Engineer: The target is RelE, the mRNA-degrading endonuclease of the RelBE toxin-antitoxin system: MSDAFELGTAPPARRAISERLPPDIAAAAVEFITGPLLANPHRVGKALTEELTGVYSARLATNWRILYEIDEINRVVIVLDIRHRSSAYRSR

The starting antibody Fv is: VH: QVQLVQSGAEVKKPGASVKVSCKASGYLSITSRIHWVRQAPGQGLEWMGWIKPENGRTNYAQKVQGRVTMTADTSTSTAYMDLRSLRSDDTAVYYCARSVPLGGMDVWGQGTTVTVSS VL: DIVMTQTPLSLSVTPGQPASISCKSSQSVEWFDGMNFLYWYLQKPGQPPQLLIYEASKRASGVPDRFSGSGSGTDFTLKISRVEAEDVGIYYCMQRRQTPSTFGQGTKVEIK

Modelled complex:
């Protein structure tokens, strides 16, 4: 039995991949989401705290974040959104 | 389209408890949270906490921790807020509101007036 | 707790004129470089609050484009380019960066 999770997506994440993201970022996001993220969602991202407890953030390349939740019972990773770091144009 | 309908007004004495219900019509996604926010007469908004109905996880404001319990019944699509050991300064309109994890509270109930008086 | 301070607390605006409301937080509400967990709500008289702006600058569904949000970190602004009669009410900013989520004191907007 694989330890991999199944994938779910929220509408913002679907729109990001199909419309909003640059094509090379969308491709990288799909590869990350369907591979490393599902294989080990607890390790590849950082748990958010406080009011956003239950949400995780993973880094996609230098300038992008993948936001997700983990449904442990059903073993589903639900990708909530994929977003640009607002300061990506600035020297980081 | 989601709508939230709350139970009716309550009058309570100090030391009692109140349980306000919030029934969702329409689809709540599994990522939804139901927030509880109150507003004392003539005052601003005070966030009390949220519950994730899908798994029962809660996050409470420290100010009310220990006196509040938030629950949800997915079979009836209803969230509940139970506030115990009521004091006169708990007099307020209590709202439930839906959010998704990163969004704002985009659907609000009509409010439930709770009056605590001796 | 992060304290949210709004200025002004009251505005009286001639119809068709702009309005601007400031919201300052006692700590940064920024999460992960440029993600600002800052929200704006309008509470019209006798109504529950309604969401106007999420993530500092994004308009909620159905919100007219005369509403705009800006700012980052600790300093945020809500602007109404041309105030209409239906915009009357109390405006609140809110942060979700830290538990508890907190609201500003509110800014009452009236037509004069």
């Amino acid at each position: 039995m694989s330890d991999a999770f199944e994938l779910g997506t929220a509408p913002p994440a679907r729109r990001a991949i199909s419309e909003r993201l640059p094509p090379d970022i969308a491709a990288a996001a799909v590869e990350f989401i369907t591979g490393p993220l599902l294989a080990n969602p607890h390790r590849v991202g950082k748990a958010l705290t406080e009011e956003l407890t239950g949400v995780y953030s993973a880094r996609l390349a230098t300038n992008w974040r993948i936001l997700y939740e983990i449904d442990e019972i059903n073993r589903v990773v639900i990708v909530l959104d994929i977003r640009h770091r607002s300061s990506a144009y600035r020297s980081r | 389209q989601v709508q939230l309908v709350q139970s009716g007004a309550e009058v309570k004495k100090p030391g009692a408890s109140v349980k306000v219900s919030c029934k969702a019509s329409g689809y709540l996604s599994i990522t939804s949270r139901i927030h509880w926010v109150r507003q004392a007469p003539g005052q601003g908004l005070e966030w009390m906490g949220w519950i994730k109905p899908e798994n029962g996880r809660t996050n409470y404001a420290q100010k009310v921790q220990g006196r509040v319990t938030m629950t949800a019944d997915t079979s009836t699509s209803t969230a509940y807020m139970d506030l115990r050991s009521l004091r006169s300064d708990d007099t307020a309109v209590y709202y439930c509101a839906r959010s998704v994890p990163l969004g704002g509270m985009d659907v609000w109930g009509q409010g439930t007036t709770v009056t605590v008086s001796s | 707790d992060i304290v949210m301070t709004q200025t002004p607390l009251s505005l009286s605006v001639t119809p068709g004129q702009p309005a601007s409301i400031s919201c300052k937080s006692s700590q940064s509400v920024e999460w992960f470089d440029g993600m600002n967990f800052l929200y704006w709500y309008l509470q019209k008289p006798g109504q529950p609050p309604q969401l106007l702006i999420y993530e500092a600058s994004k308009r909620a569904s159905g919100v007219p484009d005369r509403f705009s949000g800006s700012g980052s970190g600790t300093d945020f602004t809500l602007k109404i380019s041309r105030v209409e009669a239906e915009d009357v009410g109390i405006y609140y900013c809110m942060q979700r960066r830290q538990t508890p989520s907190t609201f500003g004191q509110g800014t009452k907007v009236e037509i004069k």

Analyst: All structures and binding outcomes here are computer predictions rather than measurements.

Engineer: Numbering sequentially along each chain, what happens with light chain (LC) glutamate 55 to alanine in CDR-L2, plus LC serine 101 to phenylalanine in CDR-L3?

Analyst: Predicted affinity decreases. LC Glu55 forms a salt bridge with target Arg83, which alanine cannot make, while LC Ser101 only grazes target Glu51. The mutant has no reliable pose, and neither mutation can be singled out.

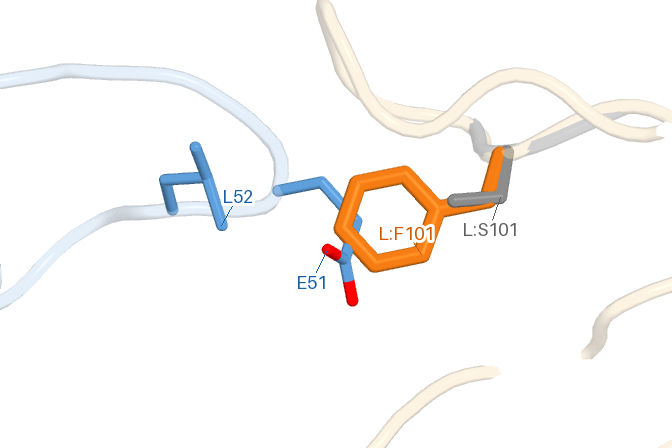
LC serine 101 to phenylalanine, overlaid on the earlier pose, with the old side chain gray, the new orange, and target Glu51 and Leu52 blue. Only one of the repeated predictions is pictured each time, with dashes for its possible hydrogen bonds; the description keeps to bonds found in a majority of the models.

Engineer: What about LC aspartate 33 to arginine, in CDR-L1?

Analyst: It is predicted to diminish binding. The aspartate pairs with target Arg85 and shares a backbone hydrogen bond with target Ser86. Arginine may repel Arg85, though the mutant's placement is uncertain.

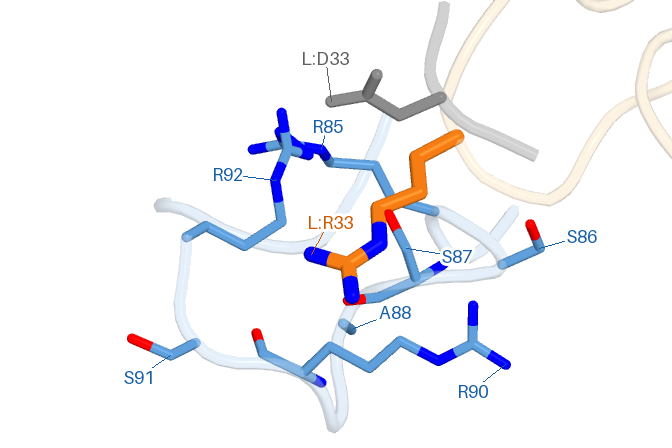
LC aspartate 33 to arginine, overlaid on the earlier pose near target Arg85 and Ser86.

Engineer: And LC tryptophan 31 to serine in CDR-L1, with LC arginine 96 to asparagine in CDR-L3?

Analyst: A predicted loss. LC Trp31 brushes target Leu48 and Thr49, while LC Arg96 lies against target Glu51 in a salt bridge. Losing that charge pair could matter, but the mutations come together and yield no dependable pose.

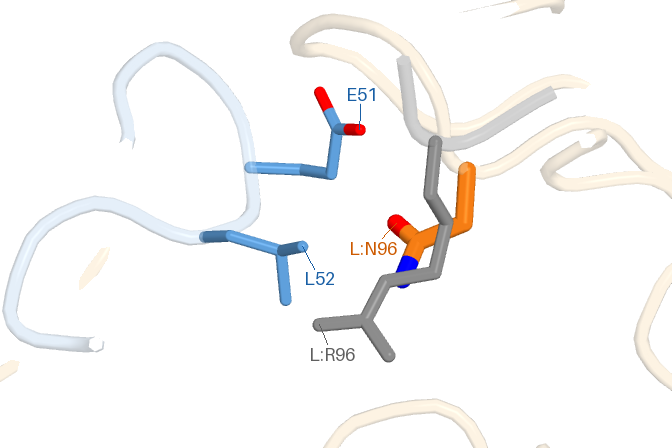
LC arginine 96 to asparagine, with target Glu51 and Leu52.

Engineer: Within CDR-L1, what about LC valine 29 to leucine with LC tryptophan 31 to histidine?

Analyst: Predicted affinity is essentially unchanged, so the start remains the working design. LC position 29 makes no lasting contact either way. The histidine rests against target Leu52, while LC Thr99 loses its backbone hydrogen bond to target Glu50.

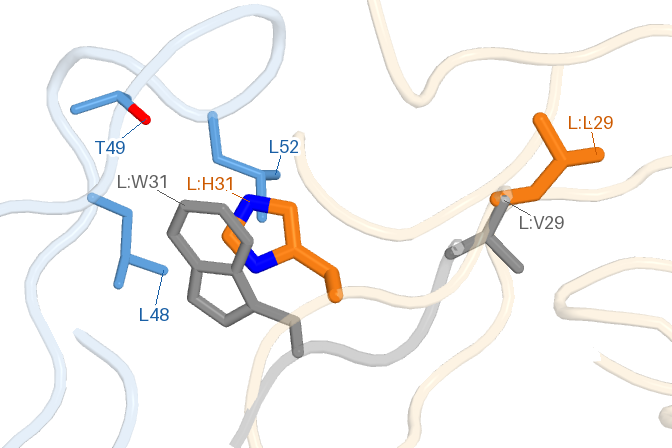
LC valine 29 to leucine and tryptophan 31 to histidine, with target Leu48, Thr49 and Leu52.

Engineer: How does heavy chain (HC) leucine 102 to aspartate fare, in CDR-H3?

Analyst: The mutant is predicted to bind more weakly. The leucine nestles against target Leu52 and Leu67. No trustworthy pose emerges, but burying a charge among those hydrophobic side chains is probably costly.

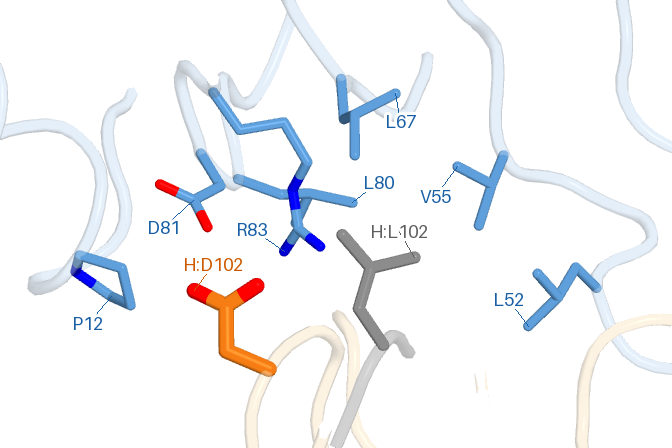
HC leucine 102 to aspartate, overlaid on the earlier pose near target Leu52, Val55 and Leu67.

Engineer: And LC aspartate 33 to tyrosine?

Analyst: Predicted affinity decreases. A neutral ring cannot reproduce the salt bridge to target Arg85, and its own contacts are unresolved.

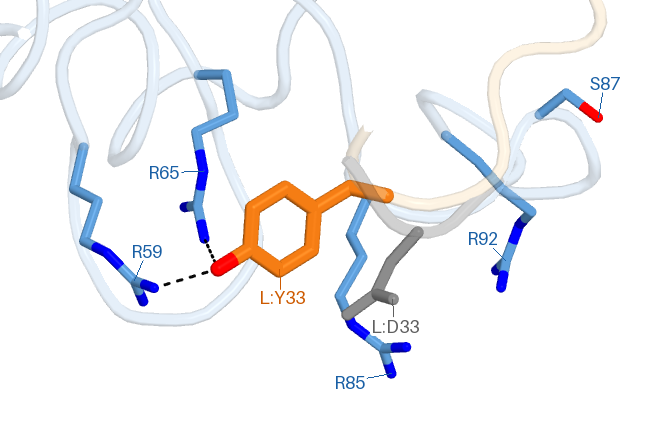
LC aspartate 33 to tyrosine, with target Arg65, Arg85 and Ser87.

Engineer: What about LC aspartate 33 to serine?

Analyst: Another predicted loss, again without a settled pose. Positive, bulky and small polar replacements all fall short, suggesting that the negative charge near target Arg85 is what counts.

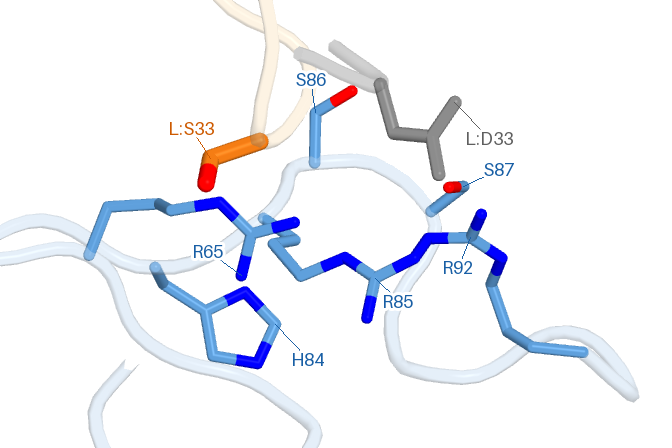
LC aspartate 33 to serine, overlaid on the earlier pose near target Arg85 and Ser86.

Engineer: Next door, what does LC glycine 34 to aspartate do?

Analyst: It is predicted to boost binding greatly, and this becomes the working design. Glycine only skims target Ser86, whereas aspartate forms a salt bridge with target Arg65 and leans on Arg85. Another acid seems to suit this basic patch, even though LC Asp33 loses its bridge to Arg85. Packing shifts too: HC Leu102 trades target Leu52 for Val55, LC Met35 reaches target Leu67, and LC Arg96 meets target Leu52.

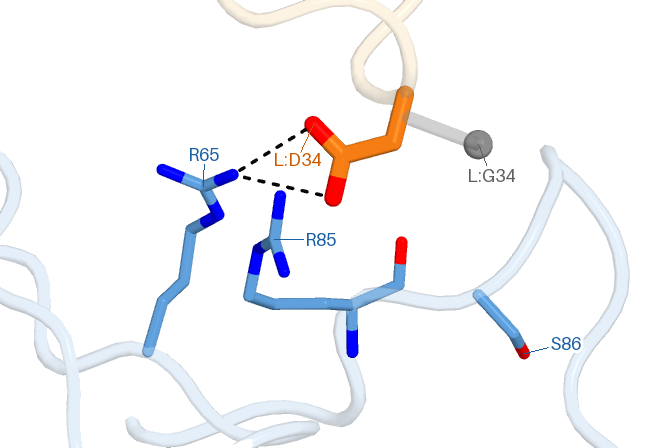
LC glycine 34 to aspartate, with target Arg65, Arg85 and Ser86.

Engineer: On that background, what about LC glutamate 55 to arginine?

Analyst: Predicted affinity decreases sharply. The mutant cannot be placed reliably, but reversing the charge plausibly turns the salt bridge with target Arg83 into repulsion.

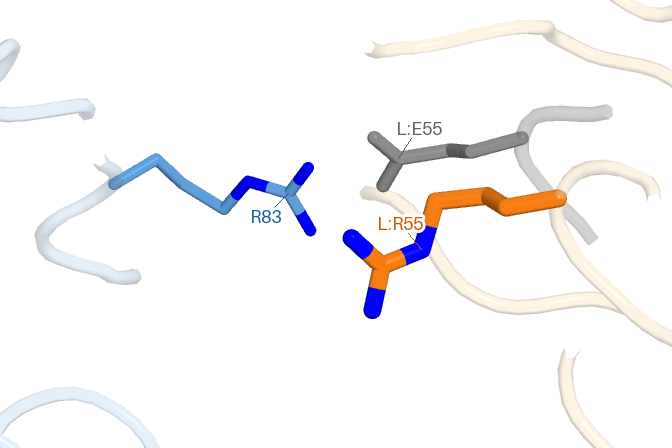
LC glutamate 55 to arginine, with target Arg83.

Engineer: And HC isoleucine 30 to leucine, in CDR-H1, with LC arginine 96 to tryptophan?

Analyst: A large predicted loss. HC Ile30 sits against target Ile78, while LC Arg96 contacts target Leu52 and pairs with Glu51. Tryptophan removes that charge and adds bulk, but the leucine may contribute too, and the new contacts are uncertain.

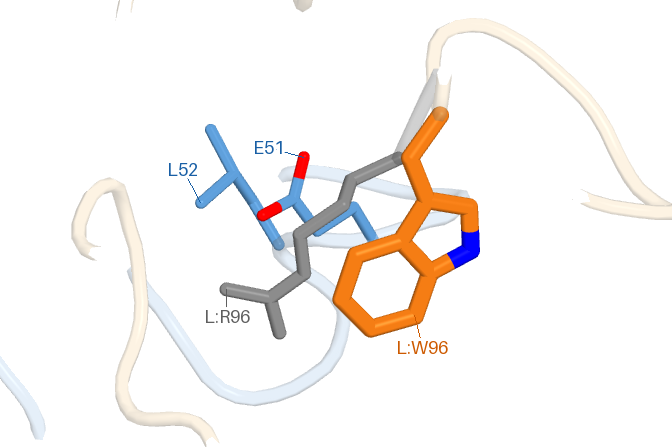
LC arginine 96 to tryptophan, with target Glu51 and Leu52.

Engineer: How about LC aspartate 34 to glutamate with LC arginine 96 to lysine?

Analyst: This mutant is predicted to bind far more weakly. Glutamate touches target Arg85 and Ser86 but drops the bridge to Arg65. Lysine still touches target Glu51, without the salt bridge or the Leu52 contact. HC Trp50 also loses contacts with target Glu51. Both charges are preserved, so side-chain length and shape probably matter at one or both positions.

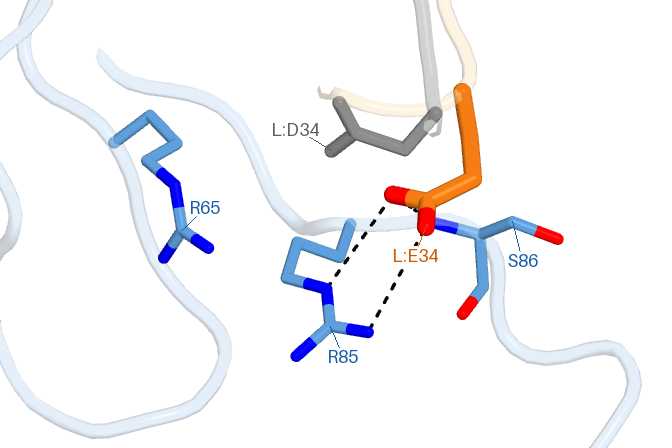
LC aspartate 34 to glutamate, with target Arg65, Arg85 and Ser86.

Engineer: What does HC glutamate 54 to serine do, in CDR-H2?

Analyst: Predicted affinity increases, and the serine joins the working design. Glutamate sits near target Asp71, another acid. Serine makes no persistent contact, so the benefit likely comes from relieving repulsion.

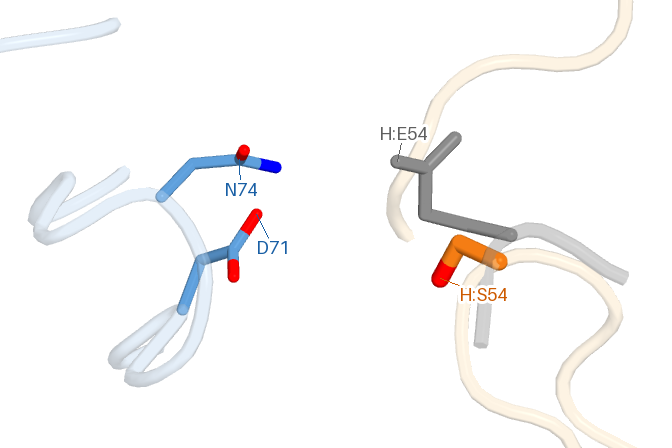
HC glutamate 54 to serine, with target Asp71 and Asn74.

Engineer: And LC phenylalanine 32 to aspartate, in CDR-L1?

Analyst: It is predicted to diminish binding, so the working design stays. The ring lies against target Lys46, Leu48, Ser57 and Arg65. Aspartate makes a salt bridge with Arg65, which apparently does not repay the lost packing.

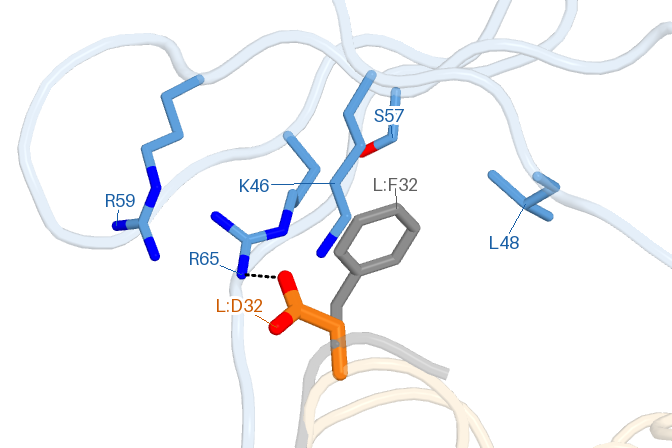
LC phenylalanine 32 to aspartate, with target Lys46, Leu48, Ser57 and Arg65.

Engineer: What about HC valine 100 to glutamate, in CDR-H3?

Analyst: Predicted binding holds about level, and the mutation is not kept. Neither side chain engages the target consistently.

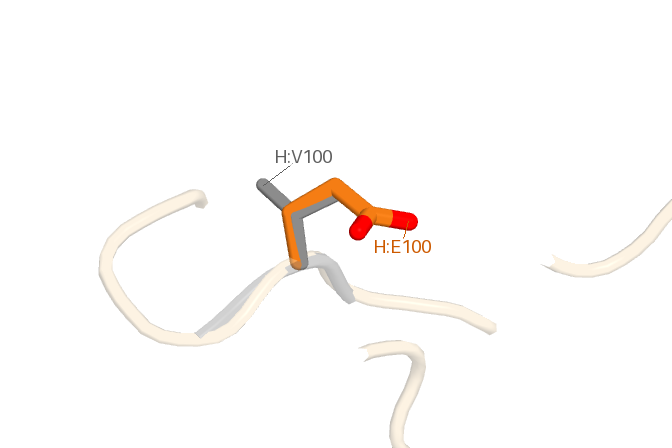
HC valine 100 to glutamate, with no target residue close enough to draw.

Engineer: And LC phenylalanine 32 to aspartate together with LC arginine 97 to methionine, in CDR-L3?

Analyst: A predicted gain, and both enter the working design. In place of the ring's packing, LC Asp32 now pairs with target Lys46 and makes a backbone hydrogen bond to target Arg85. LC Arg97 only brushes target Thr49, Glu50 and Glu51, whereas methionine settles against Thr49 and bonds backbone to backbone with Glu50. Elsewhere, HC Lys52 and Asn55 engage target Asp71 and HC Ser54 reaches target Asn74, while some other HC contacts lapse. Since the aspartate alone is a predicted loss, methionine makes the difference in this pairing, though its effect alone is unknown.

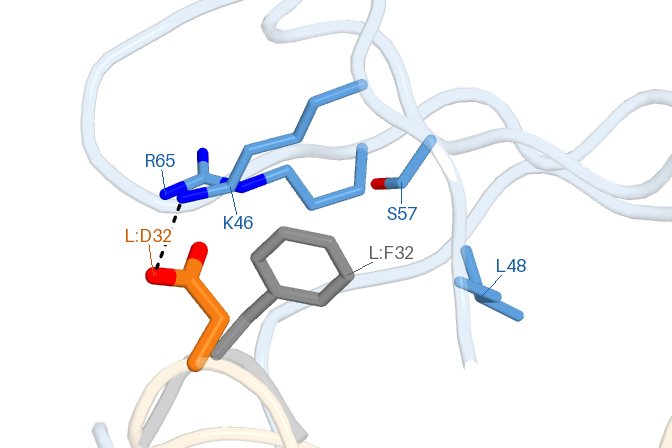
LC phenylalanine 32 to aspartate in the double mutant, with target Lys46, Leu48, Ser57 and Arg65.

Engineer: Which design comes out best overall?

Analyst: The one carrying HC Ser54 with LC Asp32, Asp34 and Met97, which is predicted to bind far more tightly than the start, with a confidently modelled interface: VH: QVQLVQSGAEVKKPGASVKVSCKASGYLSITSRIHWVRQAPGQGLEWMGWIKPSNGRTNYAQKVQGRVTMTADTSTSTAYMDLRSLRSDDTAVYYCARSVPLGGMDVWGQGTTVTVSS VL: DIVMTQTPLSLSVTPGQPASISCKSSQSVEWDDDMNFLYWYLQKPGQPPQLLIYEASKRASGVPDRFSGSGSGTDFTLKISRVEAEDVGIYYCMQRMQTPSTFGQGTKVEIK

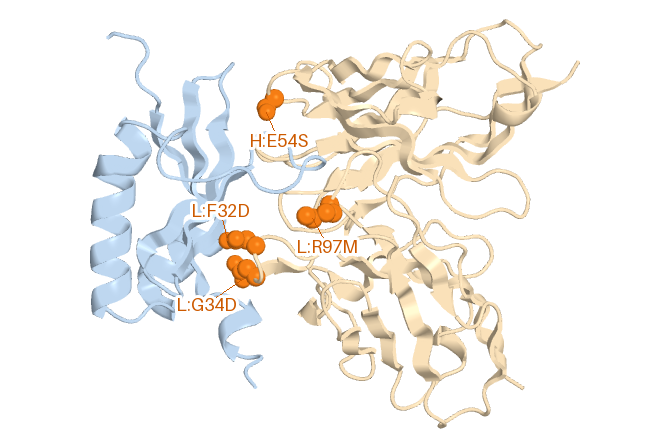
The final complex, with the target pale blue, the binder pale orange and side chains that differ from the start as orange spheres.

Engineer: So what does this target want from a binder?

Analyst: The predictions favor acids facing its basic residues: aspartates at LC 33 and 34 near target Arg85, and LC Glu55 opposite target Arg83. Exact partners can shift, since in the final complex those aspartates make hydrogen bonds rather than salt bridges. They also favor positive side chains facing its acids, notably LC Arg96 at target Glu51, although that arginine only ever changes alongside another residue. HC Arg33 and Lys52 pair with target Glu69, but their support comes from contacts alone.

Nonpolar side chains are favored at HC 102, against target Leu67, and at LC 97, where methionine meets target Thr49. The things to avoid are an acid at HC 54 or 102, arginine at LC 33 or 55, aspartate at LC 32 without LC Met97, and assuming that a replacement of the same charge will preserve a salt bridge.